Mutating a nanobody against a Micrococcaceae response regulator

The surface this nanobody covers has two parts: an extended stretch near the target's N-terminus, with backbone exposed for hydrogen bonding, and a largely hydrophobic face formed by two helices and an adjoining loop. The target is a response regulator transcription factor from Micrococcaceae, possibly just one domain of it. Every structure and binding effect described here is predicted by computation, not measured.

Target sequence: MPEDASRSEAYSLTAREHEILQLLGRGLTGVATGHLLGIGPRTVAKHLEHTYAKLGCTNRIDPLRRLRAE

Starting nanobody: QVQLVESGGGLVQAGGSLRLSCAASGFTSDNRFTWWYRQAPGKEREWVAAIAYESGNTWYADSVKGRFTISRDNAKNTVYLQMNSLKPEDTAVYYCNVILLLGGGEVLAYWGQGTQVTVSA

The two are predicted to dock like this:
Amino acid sequence: MPEDASRSEAYSLTAREHEILQLLGRGLTGVATGHLLGIGPRTVAKHLEHTYAKLGCTNRIDPLRRLRAE
Amino acid sequence: QVQLVESGGGLVQAGGSLRLSCAASGFTSDNRFTWWYRQAPGKEREWVAAIAYESGNTWYADSVKGRFTISRDNAKNTVYLQMNSLKPEDTAVYYCNVILLLGGGEVLAYWGQGTQVTVSA
């Protein structure tokens, strides 16, 4: 069977991006998350898009090339 | 030790279906997501879909909404991406990615090795 080493990379999200992920992970909708944080649902979506892009755009330093097993 | 293994890629004709699997082991926190990304040759990596481990909530990129379904089997520590109505533009290496939320605004992202999906016209 093939053996693969785990690969990881640490990222710093803005406080708002991190809060949004935590609330969505608990099961809140984007609308409910926005209400709780005092921002609109479109702003929640923009933060989430930025987070997806931030993590996806590390391909300048391909995670597969630099990750090590932990 | 954390391990992520994608499987299920292959060659399929347009209109066909494939189911990708992401087997995840070694995680000790429920405060995490599984995301799928894909990368076509010469293009930037693109987010496709996400599922939250704790709640089971799902999200999809507009380009795949209605055609792809992300799901999970927590007893097997496995997340699936069911891809229906495949198009040639879905051709890419698909990566599963586990996002572990830490304190202080930090996340850890774990990546699998990728599985090739090729959709012929």
């Amino acid at each position: 069977m093939p053996e693969d080493a785990s690969r990881s990379e640490a990222y710093s999200l803005t406080a708002r991006e991190h809060e949004i992920l935590q609330l969505l992970g608990r099961g809140l909708t984007g609308v409910a998350t926005g209400h709780l944080l005092g921002i609109g649902p479109r702003t929640v979506a923009k933060h989430l898009e930025h987070t997806y892009a931030k993590l996806g755009c590390t391909n300048r330093i391909d995670p597969l090339r630099r990750l090590r097993a932990e | 030790q954390v391990q992520l293994v994608e499987s299920g890629g292959g060659l399929v004709q347009a209109g066909g279906s494939l189911r990708l699997s992401c087997a995840a082991s070694g995680f000790t926190s429920d405060n995490r997501f599984t995301w799928w990304y894909r990368q076509a040759p010469g293009k930037e990596r693109e987010w496709v879909a996400a599922i939250a481990y704790e709640s089971g909530n799902t999200w999809y990129a507009d380009s795949v909404k209605g055609r792809f379904t992300i799901s999970r089997d927590n007893a097997k520590n496995t997340v699936y991406l069911q891809m229906n109505s495949l198009k040639p533009e879905d051709t890419a290496v698909y990566y599963c990615n586990v996002i572990l939320l830490l304190g202080g605004g930090e996340v850890l992202a774990y990546w699998g090795q990728g599985t090739q999906v090729t959709v012929s016209a």

Residues are numbered sequentially along each chain, without an antibody numbering scheme. In the starting model, CDR3 runs alongside target residues 7 to 13, pairing backbone to backbone like a β-strand. CDR1, CDR2 and nearby framework residues cover target L21, L24, G25, Y52 and L55. Each round mutates the best design so far, called the reference, and is compared with it. Mutated positions always belong to the nanobody.

Round 1. L101E and Y110H, both in CDR3, are together predicted to weaken binding. In the reference, L101 lies against target L21 and Q22, and Y110 rests on target S8. The variant has no reliable docked structure, so its contacts are unknown. Putting a carboxylate beside a leucine could be costly, as could shrinking the ring at 110, but the two effects cannot be separated. Neither mutation is kept.

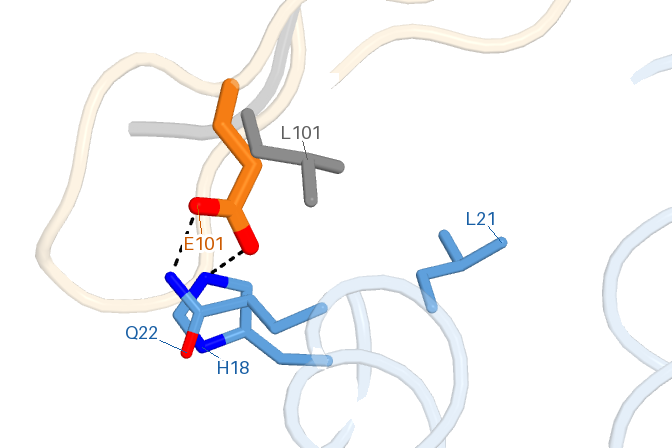
L101E near target H18, L21 and Q22, with the old side chain in gray, the new one in orange and target residues in blue. Here and below, any dashes link polar atoms that lie close in one sampled model; only those that persist from model to model count as bonds in the text.

Round 2. W59Y in CDR2 is computed to be unfavorable. The tryptophan covers target L24 on the hydrophobic face, and with tyrosine the model cannot place the nanobody with confidence. Tyrosine is still aromatic, but it is smaller and ends in a hydroxyl, so it may cover that leucine less well. W59 stays.

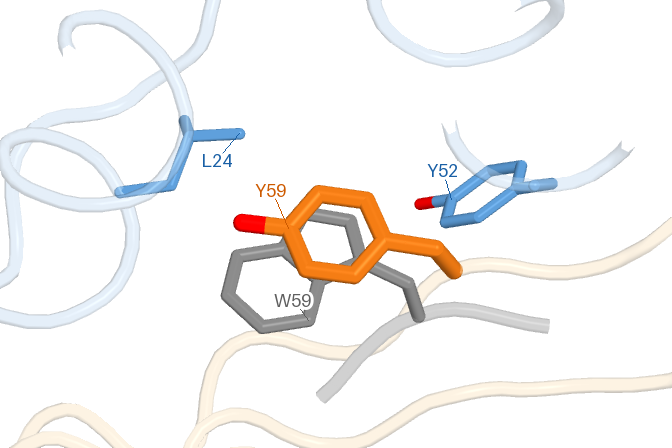
W59Y with target L24 and Y52.

Round 3. A109R in CDR3 is predicted to be harmless, though no improvement. Like alanine, arginine pairs its backbone with target E9 and leans on Y11, and it adds a hydrogen bond to Y11. The nanobody shifts, however: its R45 gains a backbone hydrogen bond with target T58 and its L101 reaches H18, while its Y37 loses target Y52 and G56 and its W47 loses Y52. Nanobody K65 also ends up near target R65, a like charge. Gains and losses seem to cancel, and the reference is unchanged.

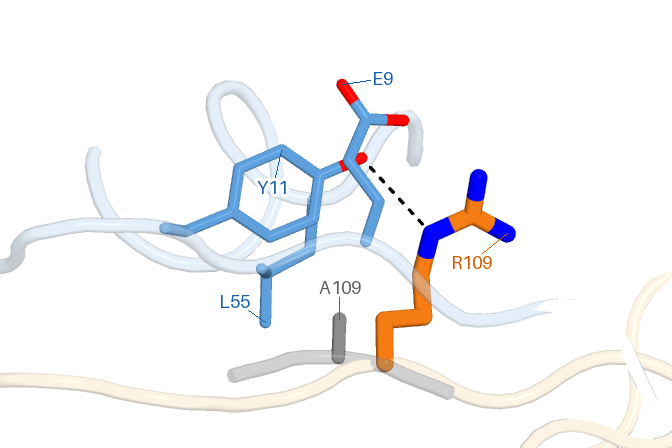
A109R beside target E9, Y11 and L55.

Round 4. With A52L in CDR2 and A109P in CDR3, the nanobody is less likely to bind, by the model. A52 sits against target G25, where a leucine may not have room. A109 pairs with the backbone of target E9, and proline, which has no amide hydrogen, generally suits such pairing poorly. No dependable complex emerges to show whether either explanation applies, and both mutations are dropped.

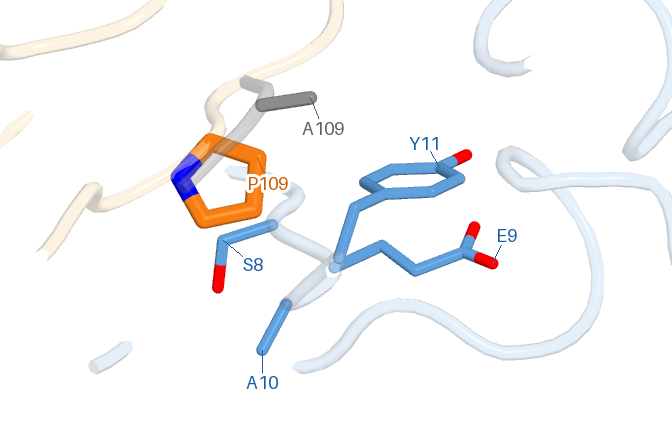
A109P, laid onto the earlier design's pose, with target S8, E9, A10 and Y11.

Round 5. For Y110L in CDR3, the predicted effect is negative. This removes the ring that rests on target S8, and the variant's placement becomes uncertain. Leucine offers a hydrophobic side chain but no flat face, which suggests that hydrophobicity alone is not enough here. Tyrosine is retained.

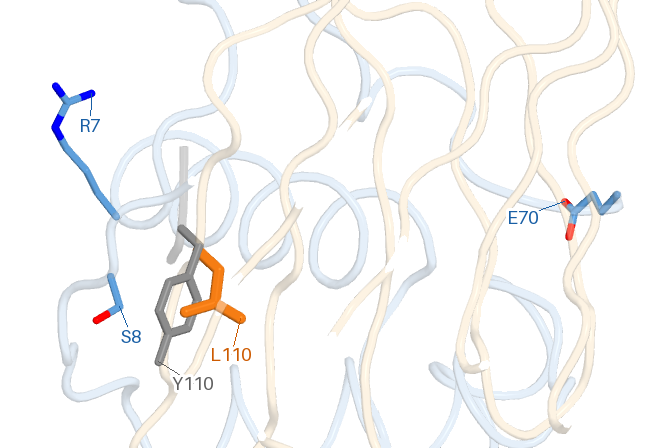
Y110L near target R7, S8 and E70.

Round 6. F33V in CDR1, combined with N57H in CDR2, is predicted to be harmful. F33 spans target L21 and G25, and N57 hydrogen bonds to the backbone of G27 in the following loop. Valine probably cannot reach as far as phenylalanine, and histidine changes the geometry available for hydrogen bonding. With two changes and no trustworthy structure, the loss cannot be assigned to either, and the pair is discarded.

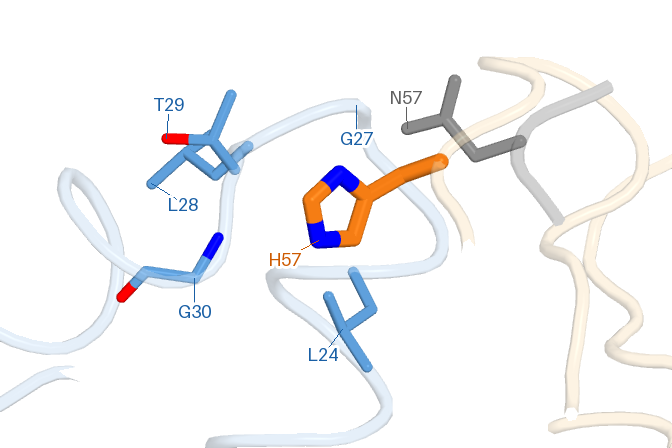
N57H with target L24 and the loop from G27 to G30.

Round 7. Y110K is predicted to weaken binding. A flexible, positively charged chain replaces the CDR3 ring on target S8, and the model settles on no clear binding mode. As with leucine, the missing aromatic surface is a plausible cause. The reference stands.

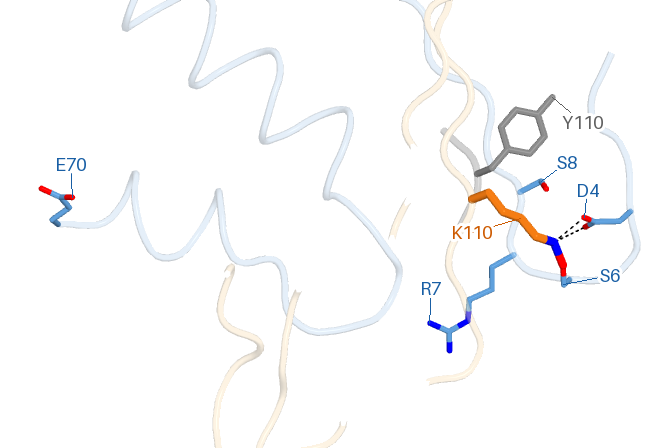
Y110K among target D4, S6, R7, S8 and E70.

Round 8. Y110E is computed to be unfavorable. Glutamate might seem a good partner for target R7, next to the S8 that tyrosine touches, but there is no convincing complex in which to look for a salt bridge. Since both charges do poorly in the predictions, shape probably matters more than electrostatics at 110. The mutation is not kept.

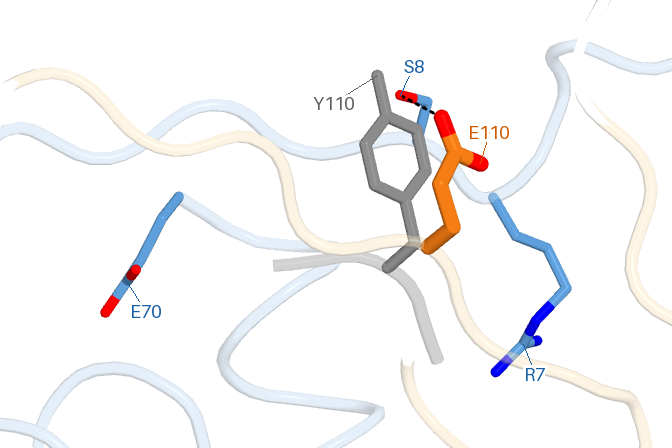
Y110E near target R7, S8 and E70.

Round 9. The CDR2 pair S55M and N57G has a negative predicted effect. S55 hydrogen bonds to the backbone of target G25 and touches R26, while N57 bonds to the backbone of G27. Methionine lacks the hydroxyl and glycine has no side chain, so CDR2 may lose its hold on this loop. The variant cannot be docked reliably, neither mutation is isolated, and both are dropped.

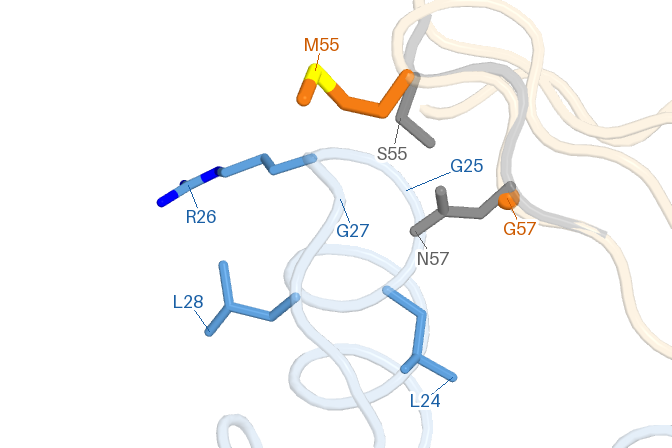
S55M and N57G, laid onto the earlier design's pose, beside target residues L24 to L28.

Round 10. A109Y makes binding less likely, by the model. The alanine pairs with target E9 and touches Y11, whereas the tyrosine variant has no well-defined placement. Size alone cannot be the reason, because arginine is tolerated in round 3. Perhaps a flexible chain can bend around target Y11 where a rigid ring cannot. A109 remains.

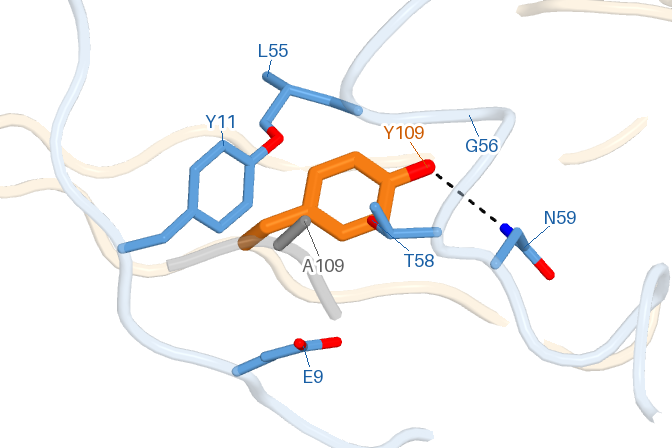
A109Y with target E9, Y11, L55 and G56.

Round 11. Y110N is predicted to weaken binding greatly. Asparagine is short and polar, offering little to replace the ring on target S8, and the modelled complex is again unreliable. This fits a need for a broad side chain, although the contacts do not explain why the drop is so large. Tyrosine stays.

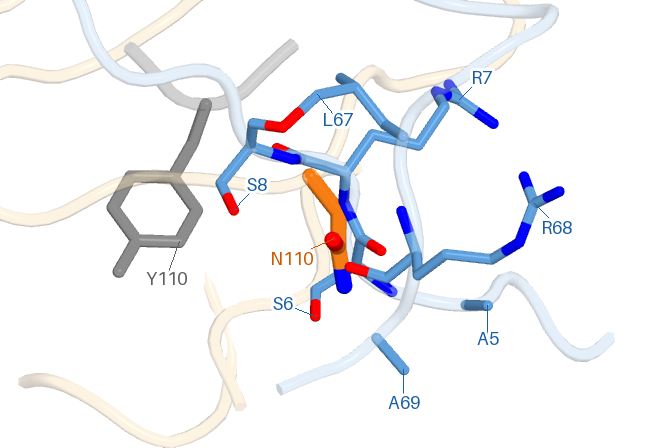
Y110N, laid onto the earlier design's pose, near target A5, S6, R7 and S8.

Round 12. N57V in CDR2 and E106D in CDR3 are computed to leave binding about unchanged. Valine trades the hydrogen bond to target G27 for simple contact with that residue. E106 only grazes target Y11 and H18, while the shorter aspartate hydrogen bonds to S12. Elsewhere, nanobody F33 gains target L24 and nanobody A52 loses G25. The asparagine's bond appears dispensable, unless the aspartate is compensating. The reference does not change.

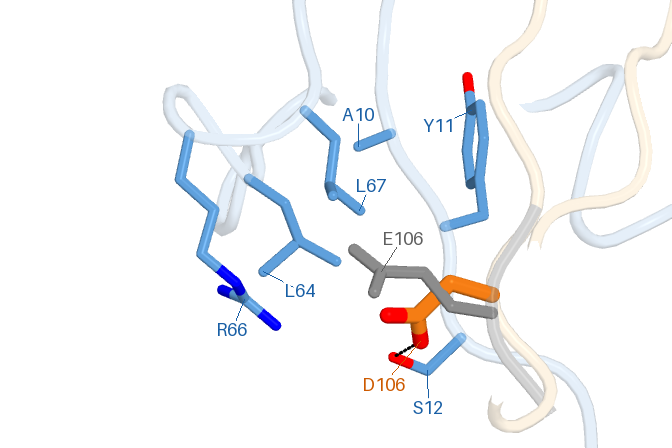
E106D near target A10, Y11 and S12.

Round 13. L101M in CDR3 is predicted to strengthen binding. Methionine keeps leucine's contacts with target L21 and Q22 and also reaches H18, while N31 in CDR1 gains a hydrogen bond to Q22. A longer, unbranched side chain can plausibly follow the helix surface more closely while staying nonpolar. This design becomes the reference.

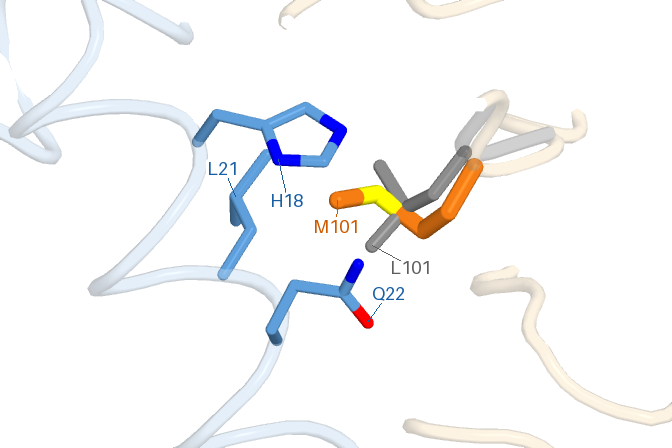
L101M against target H18, L21 and Q22.

Round 14. N57Y in CDR2 is computed to be favorable. In the current reference, the asparagine hydrogen bonds to the backbone of target L24, G27 and L28. Tyrosine gives up those bonds and instead lies across L24, G27, L28 and T29. New hydrogen bonds also form from nanobody Y37 to the G56 backbone, from S55 to the G27 backbone and from W59 to target Y52. Covering this loop with a ring seems to be worth more than the polar contacts it replaces. Y57 joins M101 in the new reference.

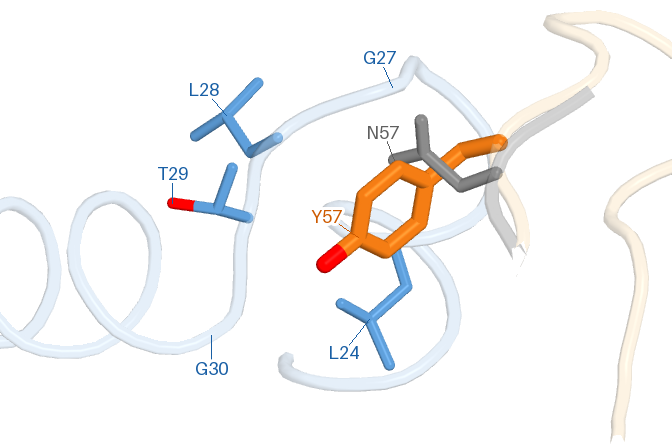
N57Y beside target L24, G27, L28, T29 and G30.

Round 15. Y57S in CDR2 with A109N in CDR3 has a strongly negative predicted effect. Serine removes the ring that covers target L24 and the loop, and asparagine brings a polar group next to target Y11, in a segment that must stay extended to pair with E9. Either could matter, and the model gives no credible complex to distinguish them. Both are discarded.

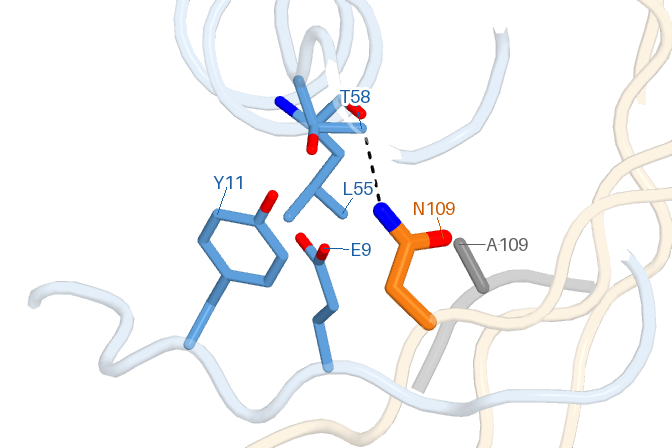
A109N with target E9, Y11, L55 and T58.

Round 16. E106R in CDR3 is predicted to be harmless, with no real gain. Both side chains merely brush target Y11, S12 and H18, although nanobody L102 loses its backbone hydrogen bond to H18 in the variant. That a charge reversal matters so little suggests this side chain faces mostly solvent. The reference keeps E106.

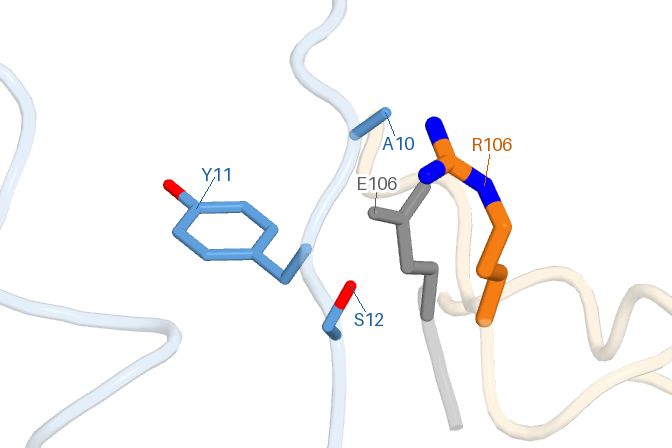
E106R near target A10, Y11 and S12.

Round 17. L102I and Y110V, both in CDR3, make binding far less likely, by the model. L102 bonds to target H18 through its backbone, which a β-branched isoleucine could disturb, and valine removes the ring from target S8. The variant's position on the target is unresolved. The earlier losses at 110 make valine a suspect, but L102I is not tested alone. Neither is carried forward.

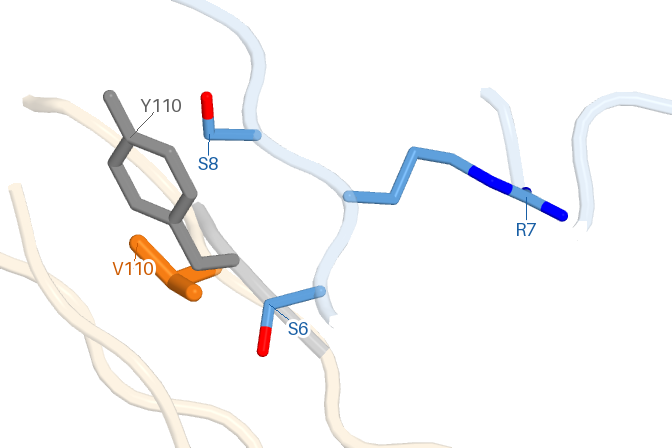
Y110V with target S6, R7 and S8.

Round 18. G105S and Y110W, both in CDR3, are together predicted to be helpful. Serine preserves glycine's backbone pairing with target L13 and adds contact with H18. Where tyrosine touches target S8, tryptophan spreads over S6, R7 and S8 and hydrogen bonds to the S6 backbone. Nanobody E106 also gains a backbone bond to H18. In exchange, Y37 loses its bond to target G56, Y57 loses L28 and V107 loses L55. The larger ring fits the pattern at 110, but the credit belongs to the pair, and both enter the reference.

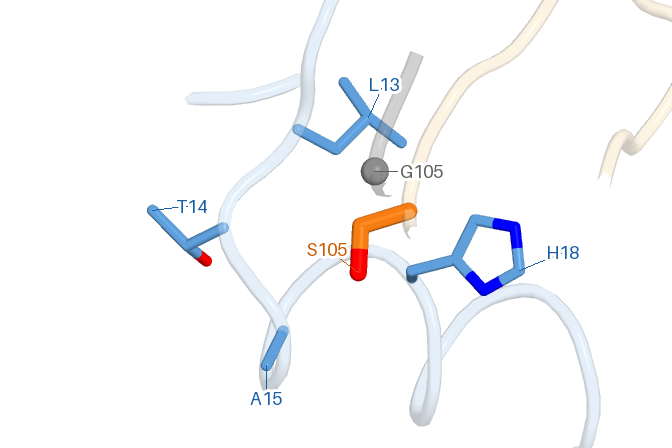
G105S beside target L13, T14, A15 and H18.

Round 19. F33W in CDR1 with S55L in CDR2 is computed to be very unfavorable. Tryptophan keeps phenylalanine's contacts with target L21, L24 and G25 and even adds a hydrogen bond to the L21 backbone. Leucine, however, loses serine's bond to G25 and its contact with R26, touching G27 instead. Nanobody Y57 also loses target L24 and T29, and W59 loses its bond to Y52. The added bulk at either position may be displacing CDR2. Both mutations are dropped.

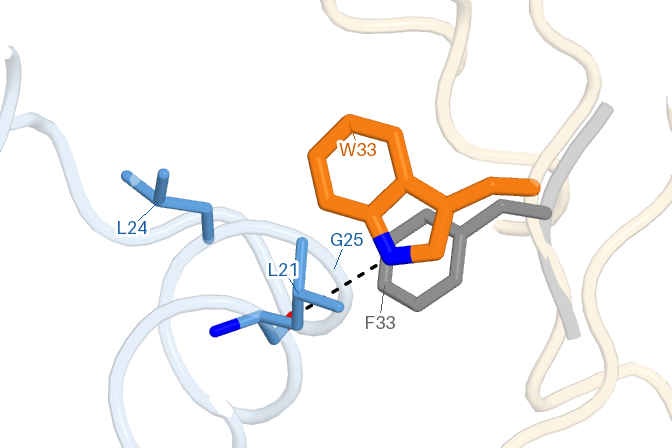
F33W against target L21, L24 and G25.

The best design overall is the one from round 18, carrying N57Y, L101M, G105S and Y110W. It is predicted to bind far better than the starting nanobody, with moderate confidence in the modelled interface.

Final nanobody: QVQLVESGGGLVQAGGSLRLSCAASGFTSDNRFTWWYRQAPGKEREWVAAIAYESGYTWYADSVKGRFTISRDNAKNTVYLQMNSLKPEDTAVYYCNVILMLGGSEVLAWWGQGTQVTVSA

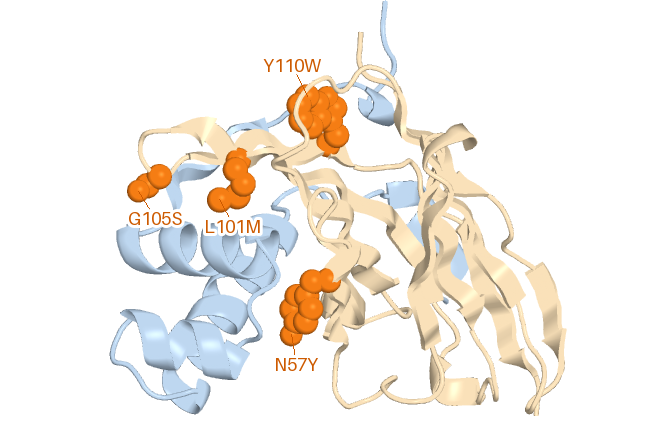
The whole final complex, with the target in pale blue, the nanobody in pale orange and the side chains that differ from the start as orange spheres.

For this target, the predictions favor a CDR3 that pairs like a strand, with nanobody positions 105, 107 and 109 bonding to the backbone of target L13, Y11 and E9. Alanine suffices at 109, and the side chain at 106 appears forgiving. Position 110 seems to need a large aromatic over the target's N-terminal stretch, with tryptophan preferred when accompanied by S105.

On the helical face, the predictions favor a flexible, nonpolar methionine at 101 against target H18, L21 and Q22, tyrosine at 57 over L24 and the loop, and tryptophan at 59 on L24. Nanobody W35, Y37, W47 and I99 cover the patch around target Y52 and L55, though they are never mutated here. F33 and the small A52 and S55 around target G25 are best left alone, on evidence that comes only from paired mutations. The changes to avoid, by the model, are nonaromatic residues at 110, tyrosine at 59 or 109, and added bulk at 33 and 55 together.